**Biochemist:** The target is a Pseudomonadota protein containing a peptidase S24/S26A/S26B/S26C domain.

Its sequence: MLNIIKVQGNSMLPELTHGDFVVVSKLYRTLNVGDMVVAEHSTYACIIKRITQISKVKGLLLSGDNKSSISSHQIGWVSKDDIWGKVRLKVKS

The starting antibody Fv: VH: QVQLVQSGSELKKPGASVKVSCKASGYTSAVSSMNWVRQAPGQGLEWMGWIRLFTRKPTYAQGFTGRFVFSLDTSVSTAYLQISSLKAEDTAVYYCARQDFPLDGDEPGPRNLDVWGQGTTVTVSS VL: DIQMTQSPSTLSASVGDRVTITCRASQSIENLLAWYQQKPGKAPKLLIYKADNLASGVPSRFSGSGSGTEFTLTISSLQPDDFATYYCQQTLNRLWTFGQGTKLEIK

Structure prediction before any mutation:
């Protein structure tokens, strides 16, 4: 199942800018380092970030591509159950 | 602007079923959740649970895990609340309400209900 | 379950008054508290999120404060449009709860 979602903010600069759209799929076999994902977060609500580390015990570490984005330390470990989907395509506005 | 339009009032007898619809108009992000909130006459708001639009997975509040079913028909942008085996104490206004998240997450995000339907009155009497 | 208790249950006030409504959580909910306004026959309207952030279009006379277990909603100078029922809501986890409501009546 594919969904189109509007990006608000610049955490994934330079690849995505505010107002861009992404195509997100919940149909994936694996999550890998370097994948761009959409996830639910207890503090930051809904985030789009890149997987930087995977732990079977702790879950996923995520970061924005933009240097000024919140850090993996601020985000903390994210459970695989909170991953809403993998970004497949970007659509520039 | 997103609007939520609910189906009309229902008058039912005990033991019957009712299905309340909540249609979204305007642009709605797929990362949203649709929430259901009950308000009995003269009473406060009671959160019943939610269904995530993207995963279609419902979560029910305690006390709503039996006779209450949330569902979606994404082909018509509509969420449903079905109540089976209706009881007199099910008499209430039922609201749908959207929780929408800006997709970036560099600021602590709202966890709140920012768009509400107009409410559907369900009356259960013999 | 996290119980939310509001006080007072009913408050009478005059236009121009400063009013304060309180909300107490049975355990810490950090700053994950929202305030809603509801007028008779209408759906609730979001006023405040994350304890002290004004929702879009909400007049600046509304403010929120608090963290942990104690929260307040303040209206600095009450207007005729503010007579309504106010609800707090905790949003810490997936089992959200509302307070019982505070009815603000014209004196």
């Amino acid at each position: 199942m594919l969904n189109i979602i509007k990006v608000q903010g610049n955490s994934m600069l330079p690849e995505l800018t505010h107002g861009d759209f992404v195509v997100v799929s919940k149909l994936y076999r694996t999550l890998n380092v370097g994948d761009m994902v959409v996830a639910e977060h207890s503090t930051y609500a809904c985030i789009i970030k890149r997987i930087t580390q995977i732990s079977k015990v702790k879950g996923l570490l995520l970061s924005g591509d933009n240097k000024s984005s919140i850090s993996s330390h601020q985000i903390g470990w994210v459970s695989k159950d909170d991953i809403w989907g993998k970004v497949r395509l970007k659509v520039k506005s | 602007q997103v609007q939520l339009v609910q189906s009309g009032s229902e008058l039912k007898k005990p033991g019957a079923s009712v299905k309340v619809s909540c249609k979204a108009s305007g642009y709605t992000s797929a990362v949203s959740s649709m929430n259901w909130v009950r308000q009995a006459p003269g009473q406060g708001l009671e959160w019943m649970g939610w269904i995530r639009l993207f995963t279609r997975k419902p979560t029910y509040a305690q006390g709503f895990t039996g006779r209450f079913v949330f569902s979606l028909d994404t082909s018509v942008s509509t969420a449903y609340l079905q109540i089976s085996s209706l009881k007199a104490e099910d008499t209430a206004v039922y609201y749908c309400a959207r929780q929408d998240f800006p997709l970036d997450g560099d600021e602590p995000g709202p966890r709140n209900l920012d768009v509400w339907g107009q409410g559907t009155t369900v009356t259960v009497s013999s | 379950d996290i119980q939310m208790t509001q006080s007072p249950s009913t408050l009478s006030a005059s236009v121009g008054d400063r009013v304060t409504i309180t909300c107490r959580a049975s355990q810490s909910i950090e700053n994950l508290l929202a305030w809603y306004q509801q007028k008779p026959g209408k759906a609730p309207k979001l006023l405040i999120y994350k304890a002290d952030n004004l929702a879009s279009g909400v007049p600046s006379r509304f403010s929120g404060s608090g963290s942990g277990t104690e929260f307040t909603l303040t209206i600095s100078s009450l207007q005729p449009d503010d007579f309504a029922t106010y609800y707090c809501q905790q949003t810490l986890n997936r089992l959200w709860t509302f307070g019982q409501g505070t009815k603000l009546e014209i004196k």

Where is the site?

**Structural biologist:** It spans target strands bearing Ile5, Cys46 to Lys49 and Trp84, plus nearby loops. Numbering is sequential along each chain. All structures and binding effects here are computed, not measured.

**Biochemist:** The first step puts phenylalanine in place of VH Arg52, glutamine in place of VH Asp104 and methionine in place of VH Asp106. How does affinity respond?

**Structural biologist:** Predicted affinity falls, so the start remains our template, the best design so far. VH Arg52 in CDR-H2 forms a salt bridge with target Glu40, and both CDR-H3 aspartates pair with target Lys49. Losing those charges probably hurts, though the variant cannot be placed reliably.

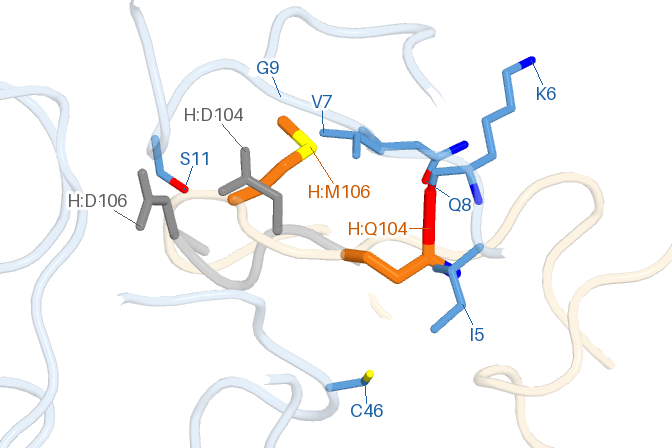
Glutamine replaces VH Asp104 and methionine VH Asp106 (old side chains gray, new orange) near target Gln8, Ser11 and Cys46 (blue). Here and below, any dashes link polar atoms that lie close in one sampled model; some don't hold up in repeat predictions, and the text doesn't count them.

**Biochemist:** Does proline in place of VH Ser32, with arginine in place of VH Phe54, outperform the template?

**Structural biologist:** No, it is predicted to underperform, with uncertain geometry. VH Ser32 has no stable contact, but VH Phe54 rests against target Asn3, Lys26 and Trp84. Arginine may forfeit that aromatic packing, or proline may distort CDR-H1.

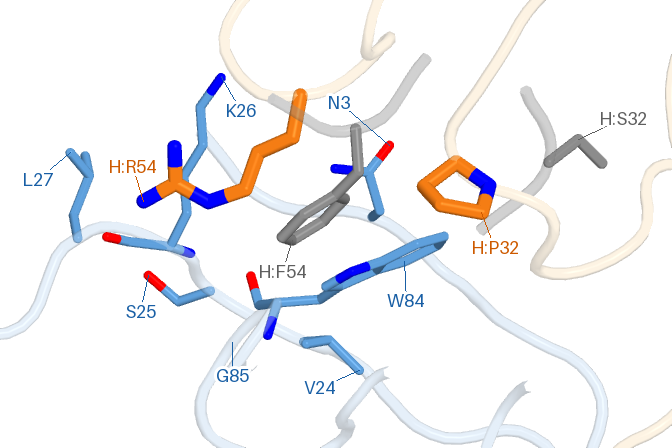
VH Arg54 and Pro32, overlaid on the template's pose, near target Asn3, Lys26 and Trp84.

**Biochemist:** What is your verdict on serine in place of VL Lys50?

**Structural biologist:** Neutral; predicted binding is flat. Neither residue engages the target consistently from this CDR-L2 position, and the template keeps lysine.

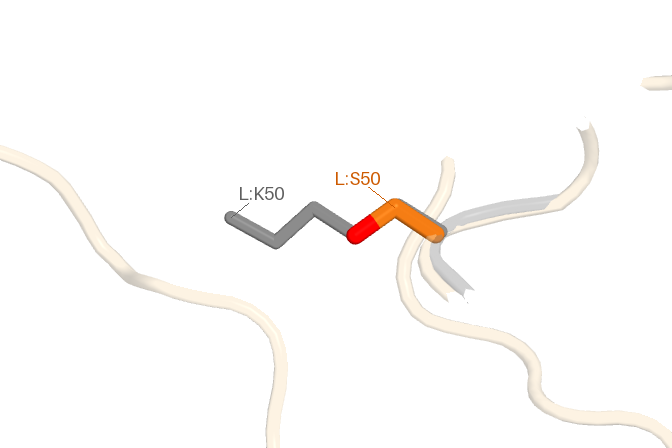
Serine replaces VL Lys50, with the old binder overlaid on the new pose and no target residue nearby.

**Biochemist:** What happens with phenylalanine in place of VH Ala30 and isoleucine in place of VH Gly109?

**Structural biologist:** Predicted affinity falls. VH Ala30 lies against target Asn3, while VH Gly109 shares a backbone hydrogen bond with target Thr43. Either bulky replacement might crowd the site, but no dependable structure confirms it.

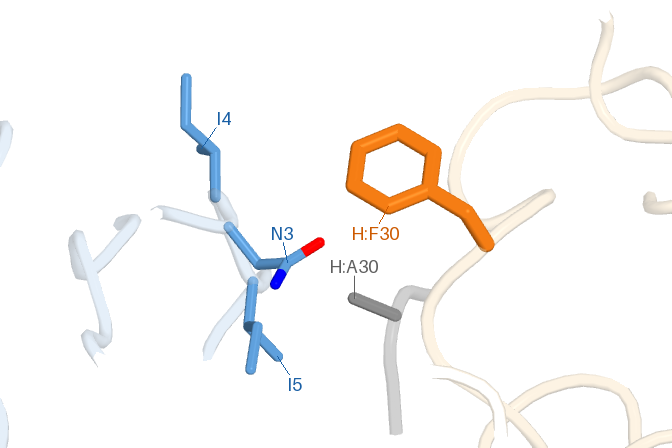
Phenylalanine replaces VH Ala30, overlaid on the template's pose, near target Asn3 and Ile5.

**Biochemist:** Do glutamate in place of VH Ser29, tyrosine in place of VH Leu103 and lysine in place of VH Arg111 beat the template?

**Structural biologist:** No, modelled binding is weaker. VH Leu103 nestles among target Ile5, Val38, Cys46, Ile47 and Ile48, a hydrophobic patch where tyrosine may be too large. VH Ser29 grazes target Ile5, and VH Arg111 hydrogen-bonds to target Ser42's backbone. The new contacts are uncertain.

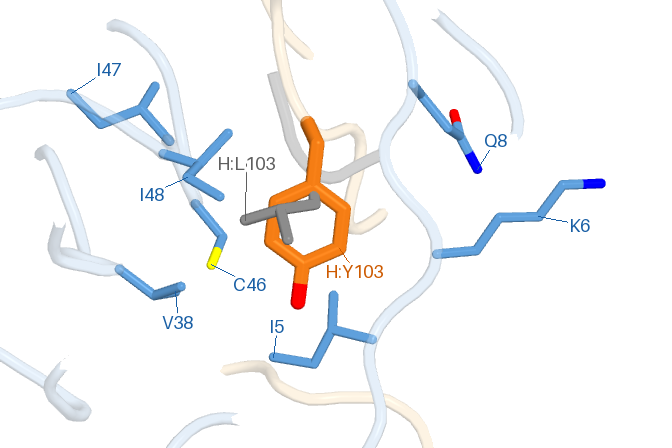
Tyrosine replaces VH Leu103 near target Ile5, Val38 and Ile48.

**Biochemist:** How do you judge leucine in place of VH Tyr27?

**Structural biologist:** Neutral; expected binding is about level, and tyrosine stays. Its hydrogen bond to target Lys6's backbone disappears with nothing in exchange, suggesting that bond contributes little.

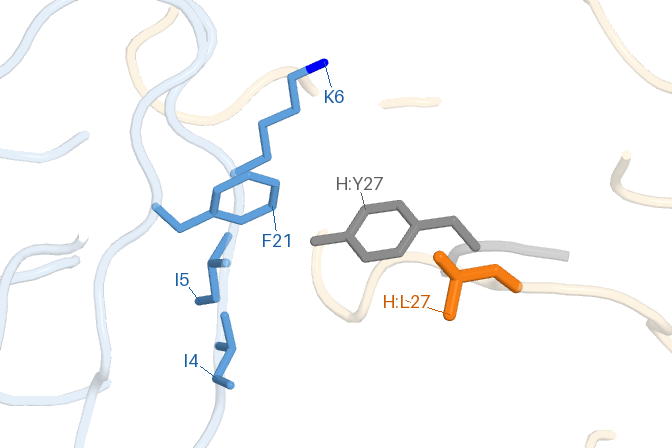
Leucine replaces VH Tyr27 near target Ile5 and Lys6.

**Biochemist:** Describe the effect of tyrosine in place of VH Phe54.

**Structural biologist:** Predicted affinity drops. Only a hydroxyl is added, so the space by target Lys26 and Trp84 seems to prefer a plain nonpolar ring. That is an inference, since the variant's placement is unclear.

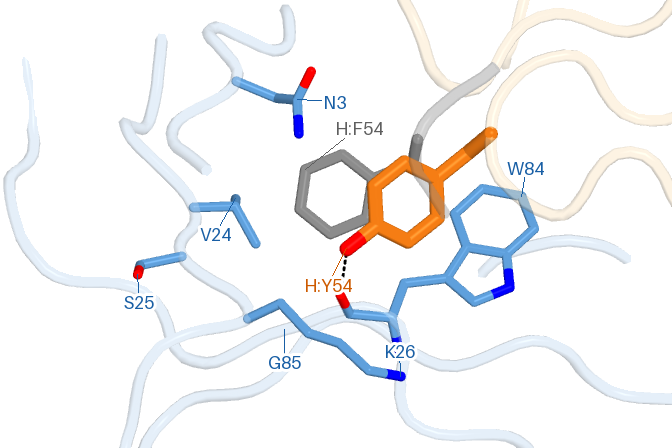
Tyrosine replaces VH Phe54 near target Val24, Lys26 and Trp84.

**Biochemist:** Does asparagine in place of VH Asp104, with proline in place of VH Glu107, do better than the template?

**Structural biologist:** No, it is predicted to do worse, and its arrangement is unresolved. VH Asp104 hydrogen-bonds to target Asn10 and Ser11 besides pairing with target Lys49; asparagine keeps the shape but lacks the charge. VH Glu107 only brushes target Tyr44, yet proline could bend the loop.

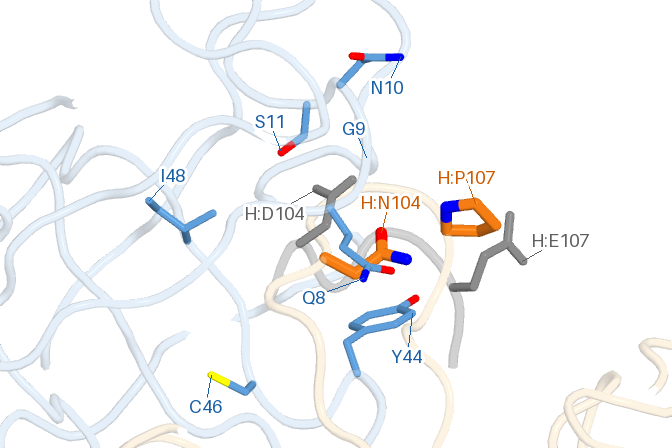
VH Asn104 and Pro107 near target Asn10, Ser11 and Tyr44.

**Biochemist:** Your verdict on tryptophan in place of VH Pro102, isoleucine in place of VH Asp106 and tyrosine in place of VH Arg111?

**Structural biologist:** Unfavourable; computed binding goes down, with no trustworthy complex. Isoleucine cannot reproduce VH Asp106's salt bridge to target Lys49 or hydrogen bond to target Ser69. Tryptophan might also crowd target Gln8, which the proline touches, and the arginine's hydrogen bond is at risk.

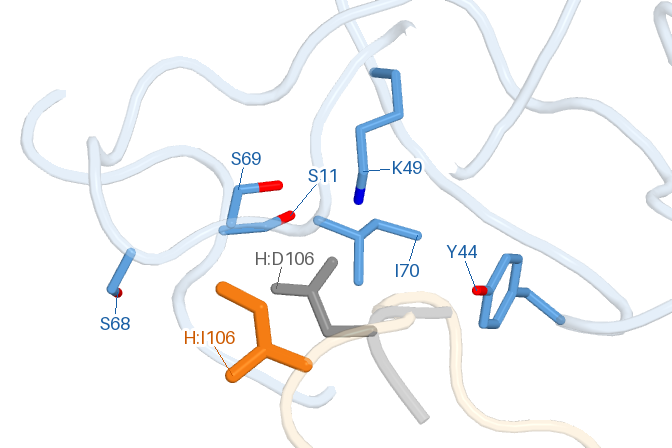
Isoleucine replaces VH Asp106 near target Lys49, Ser69 and Ile70.

**Biochemist:** How does affinity move with phenylalanine in place of VH Ser29 and lysine in place of VH Leu103?

**Structural biologist:** It is predicted to fall. The new contacts are unknown, but burying a charge among target Ile5, Val38 and Ile48 would probably be costly. The added CDR-H1 bulk may contribute too.

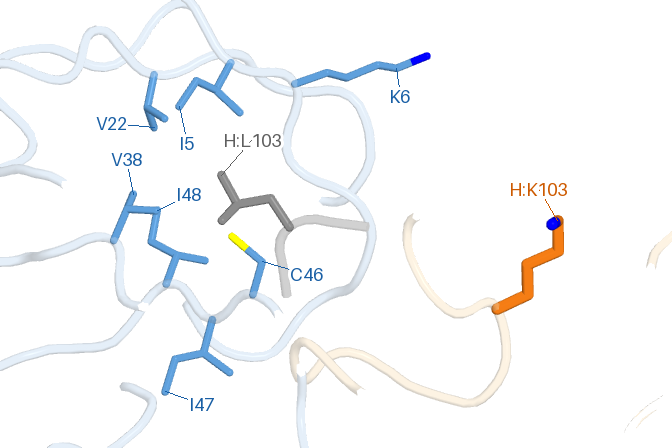
Lysine replaces VH Leu103, overlaid on the template's pose, near target Ile5, Val38 and Ile48.

**Biochemist:** Does leucine in place of VH Phe101, with tyrosine in place of VH Arg111, outperform the template?

**Structural biologist:** No, they are predicted to perform alike, so the template stands. Phenylalanine's packing against target Ala45 gives way to glancing contact with target Gln8 and Ala45, and the bond to target Ser42 goes. Neither original interaction appears essential.

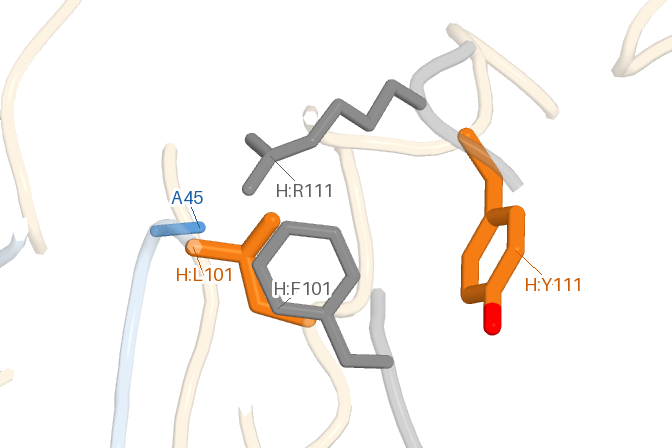
VH Leu101 and Tyr111 near target Ala45, with the old binder overlaid on the new pose.

**Biochemist:** How do you rate lysine in place of VH Pro102 and serine in place of VH Gly105?

**Structural biologist:** Favourable; predicted binding goes up, and both enter the template. Lysine still lies against target Gln8, while serine skims it and loses glycine's backbone bond to target Cys46. VH Leu103 gains a hydrogen bond to target Gln8, and VH Asp104 trades some contacts with target Gly9 to Ser11 for target Ile48. The loop may sit better, though neither change can be credited alone.

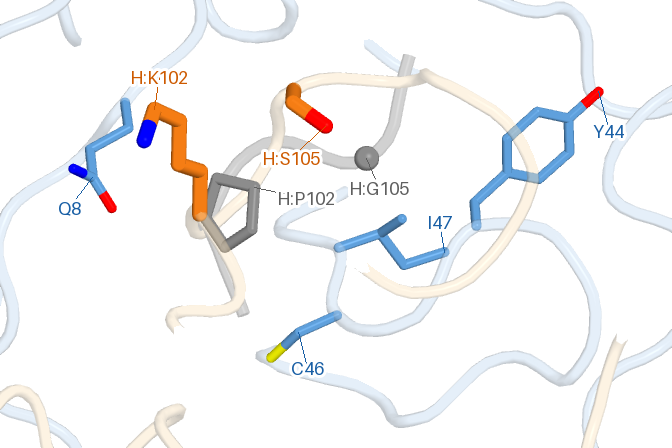
VH Lys102 and Ser105 near target Gln8, Tyr44 and Cys46.

**Biochemist:** What does alanine in place of VH Gly109 do?

**Structural biologist:** Predicted affinity rises, and alanine is kept. The backbone bond to target Thr43 survives, and packing against target Ala45 is added. A methyl group plausibly fills a gap too small for the earlier isoleucine.

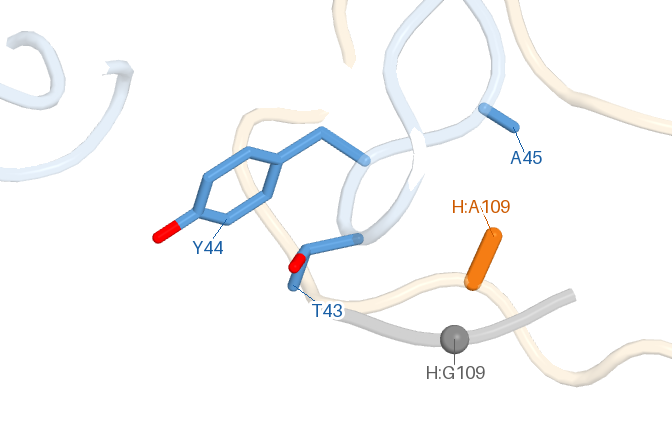
Alanine replaces VH Gly109 near target Thr43, Tyr44 and Ala45.

**Biochemist:** Does glutamate in place of VH Asp106, with phenylalanine in place of VH Arg111, beat that template?

**Structural biologist:** Yes, it is predicted to bind better, and both carry forward. The longer glutamate keeps the salt bridge to target Lys49 and contacts with target Ile70, adding packing against target Ser69. Phenylalanine exchanges arginine's hydrogen bonds, by now to the target's His41 and Ser42 backbone, for packing against target Ser42 and Ala45. VH Leu103 also picks up target Val7 and Val38, so broader packing may explain the gain.

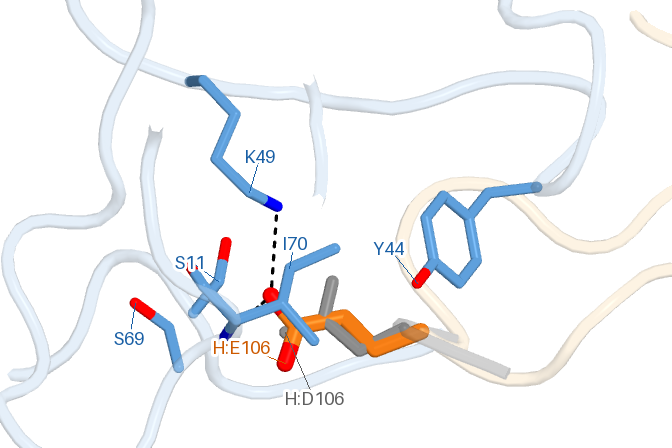
Glutamate replaces VH Asp106 near target Lys49, Ser69 and Ile70.

**Biochemist:** What verdict for isoleucine in place of VH Met34, glycine in place of VH Arg56 and aspartate in place of VH Pro110?

**Structural biologist:** Favourable; modelled binding goes up, and all join the template. None of these positions holds a target contact before or after. VH Ala109 gains target Tyr44 while some packing elsewhere is lost, so the contacts do not really explain this step.

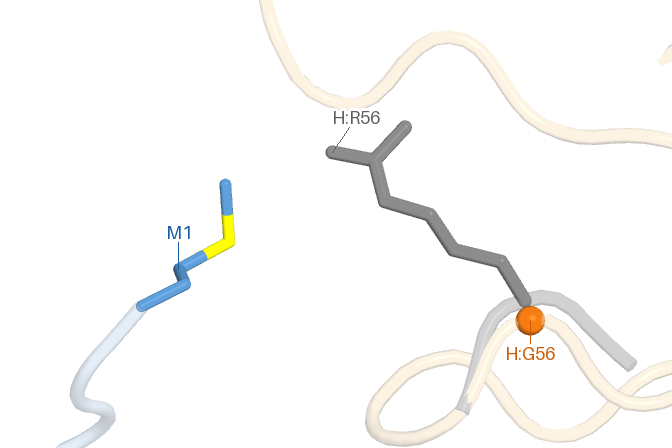
Glycine replaces VH Arg56, shown with target Met1.

**Biochemist:** Describe the effect of threonine in place of VH Ala30 and proline in place of VH Ser105.

**Structural biologist:** Predicted affinity falls, so neither is kept. Threonine merely grazes target Asn3 and Ile5. Proline settles against target Tyr44 and neighbours gain hydrogen bonds, but VH Glu106 loses its salt bridge and its packing against target Ile70, and VH Leu103 loses target Val38. Those losses probably dominate.

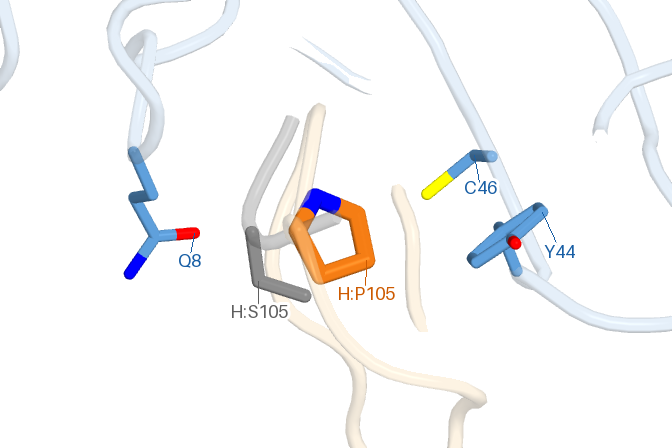
Proline replaces VH Ser105 near target Gln8, Tyr44 and Cys46.

**Biochemist:** Which design is best overall?

**Structural biologist:** The one carrying VH Ile34, Gly56, Lys102, Ser105, Glu106, Ala109, Asp110 and Phe111. It is predicted to bind far better than the start, with a confidently modelled interface.

Its sequence: VH: QVQLVQSGSELKKPGASVKVSCKASGYTSAVSSINWVRQAPGQGLEWMGWIRLFTGKPTYAQGFTGRFVFSLDTSVSTAYLQISSLKAEDTAVYYCARQDFKLDSEEPADFNLDVWGQGTTVTVSS VL: DIQMTQSPSTLSASVGDRVTITCRASQSIENLLAWYQQKPGKAPKLLIYKADNLASGVPSRFSGSGSGTEFTLTISSLQPDDFATYYCQQTLNRLWTFGQGTKLEIK

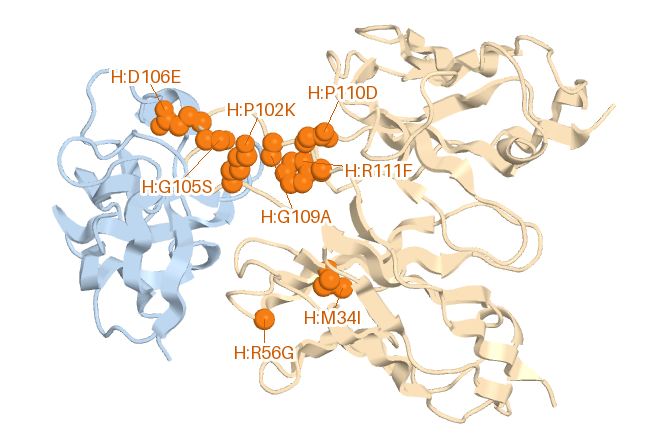
The final complex, with target pale blue, binder pale orange and changed side chains as orange spheres.

**Biochemist:** What does this target want from a binder?

**Structural biologist:** The predictions favour a CDR-H3 with leucine at VH 103 for the hydrophobic patch, and acidic VH Asp104 and Glu106 around target Lys49. They favour a small alanine at VH 109 beside target Thr43, and accommodate phenylalanine at VH 111 by target Ala45. Elsewhere, nonpolar VH Val31 and Phe54 cover target Ile5 and Trp84, while VH Arg52 and VL Arg94 pair with target Glu40.

They argue against polarity at VH 54, even a hydroxyl. Less certainly, because these changes come in combinations, they discourage neutralising the acidic pair, bulk or charge at VH 103, a large residue at VH 109 and proline at VH 105.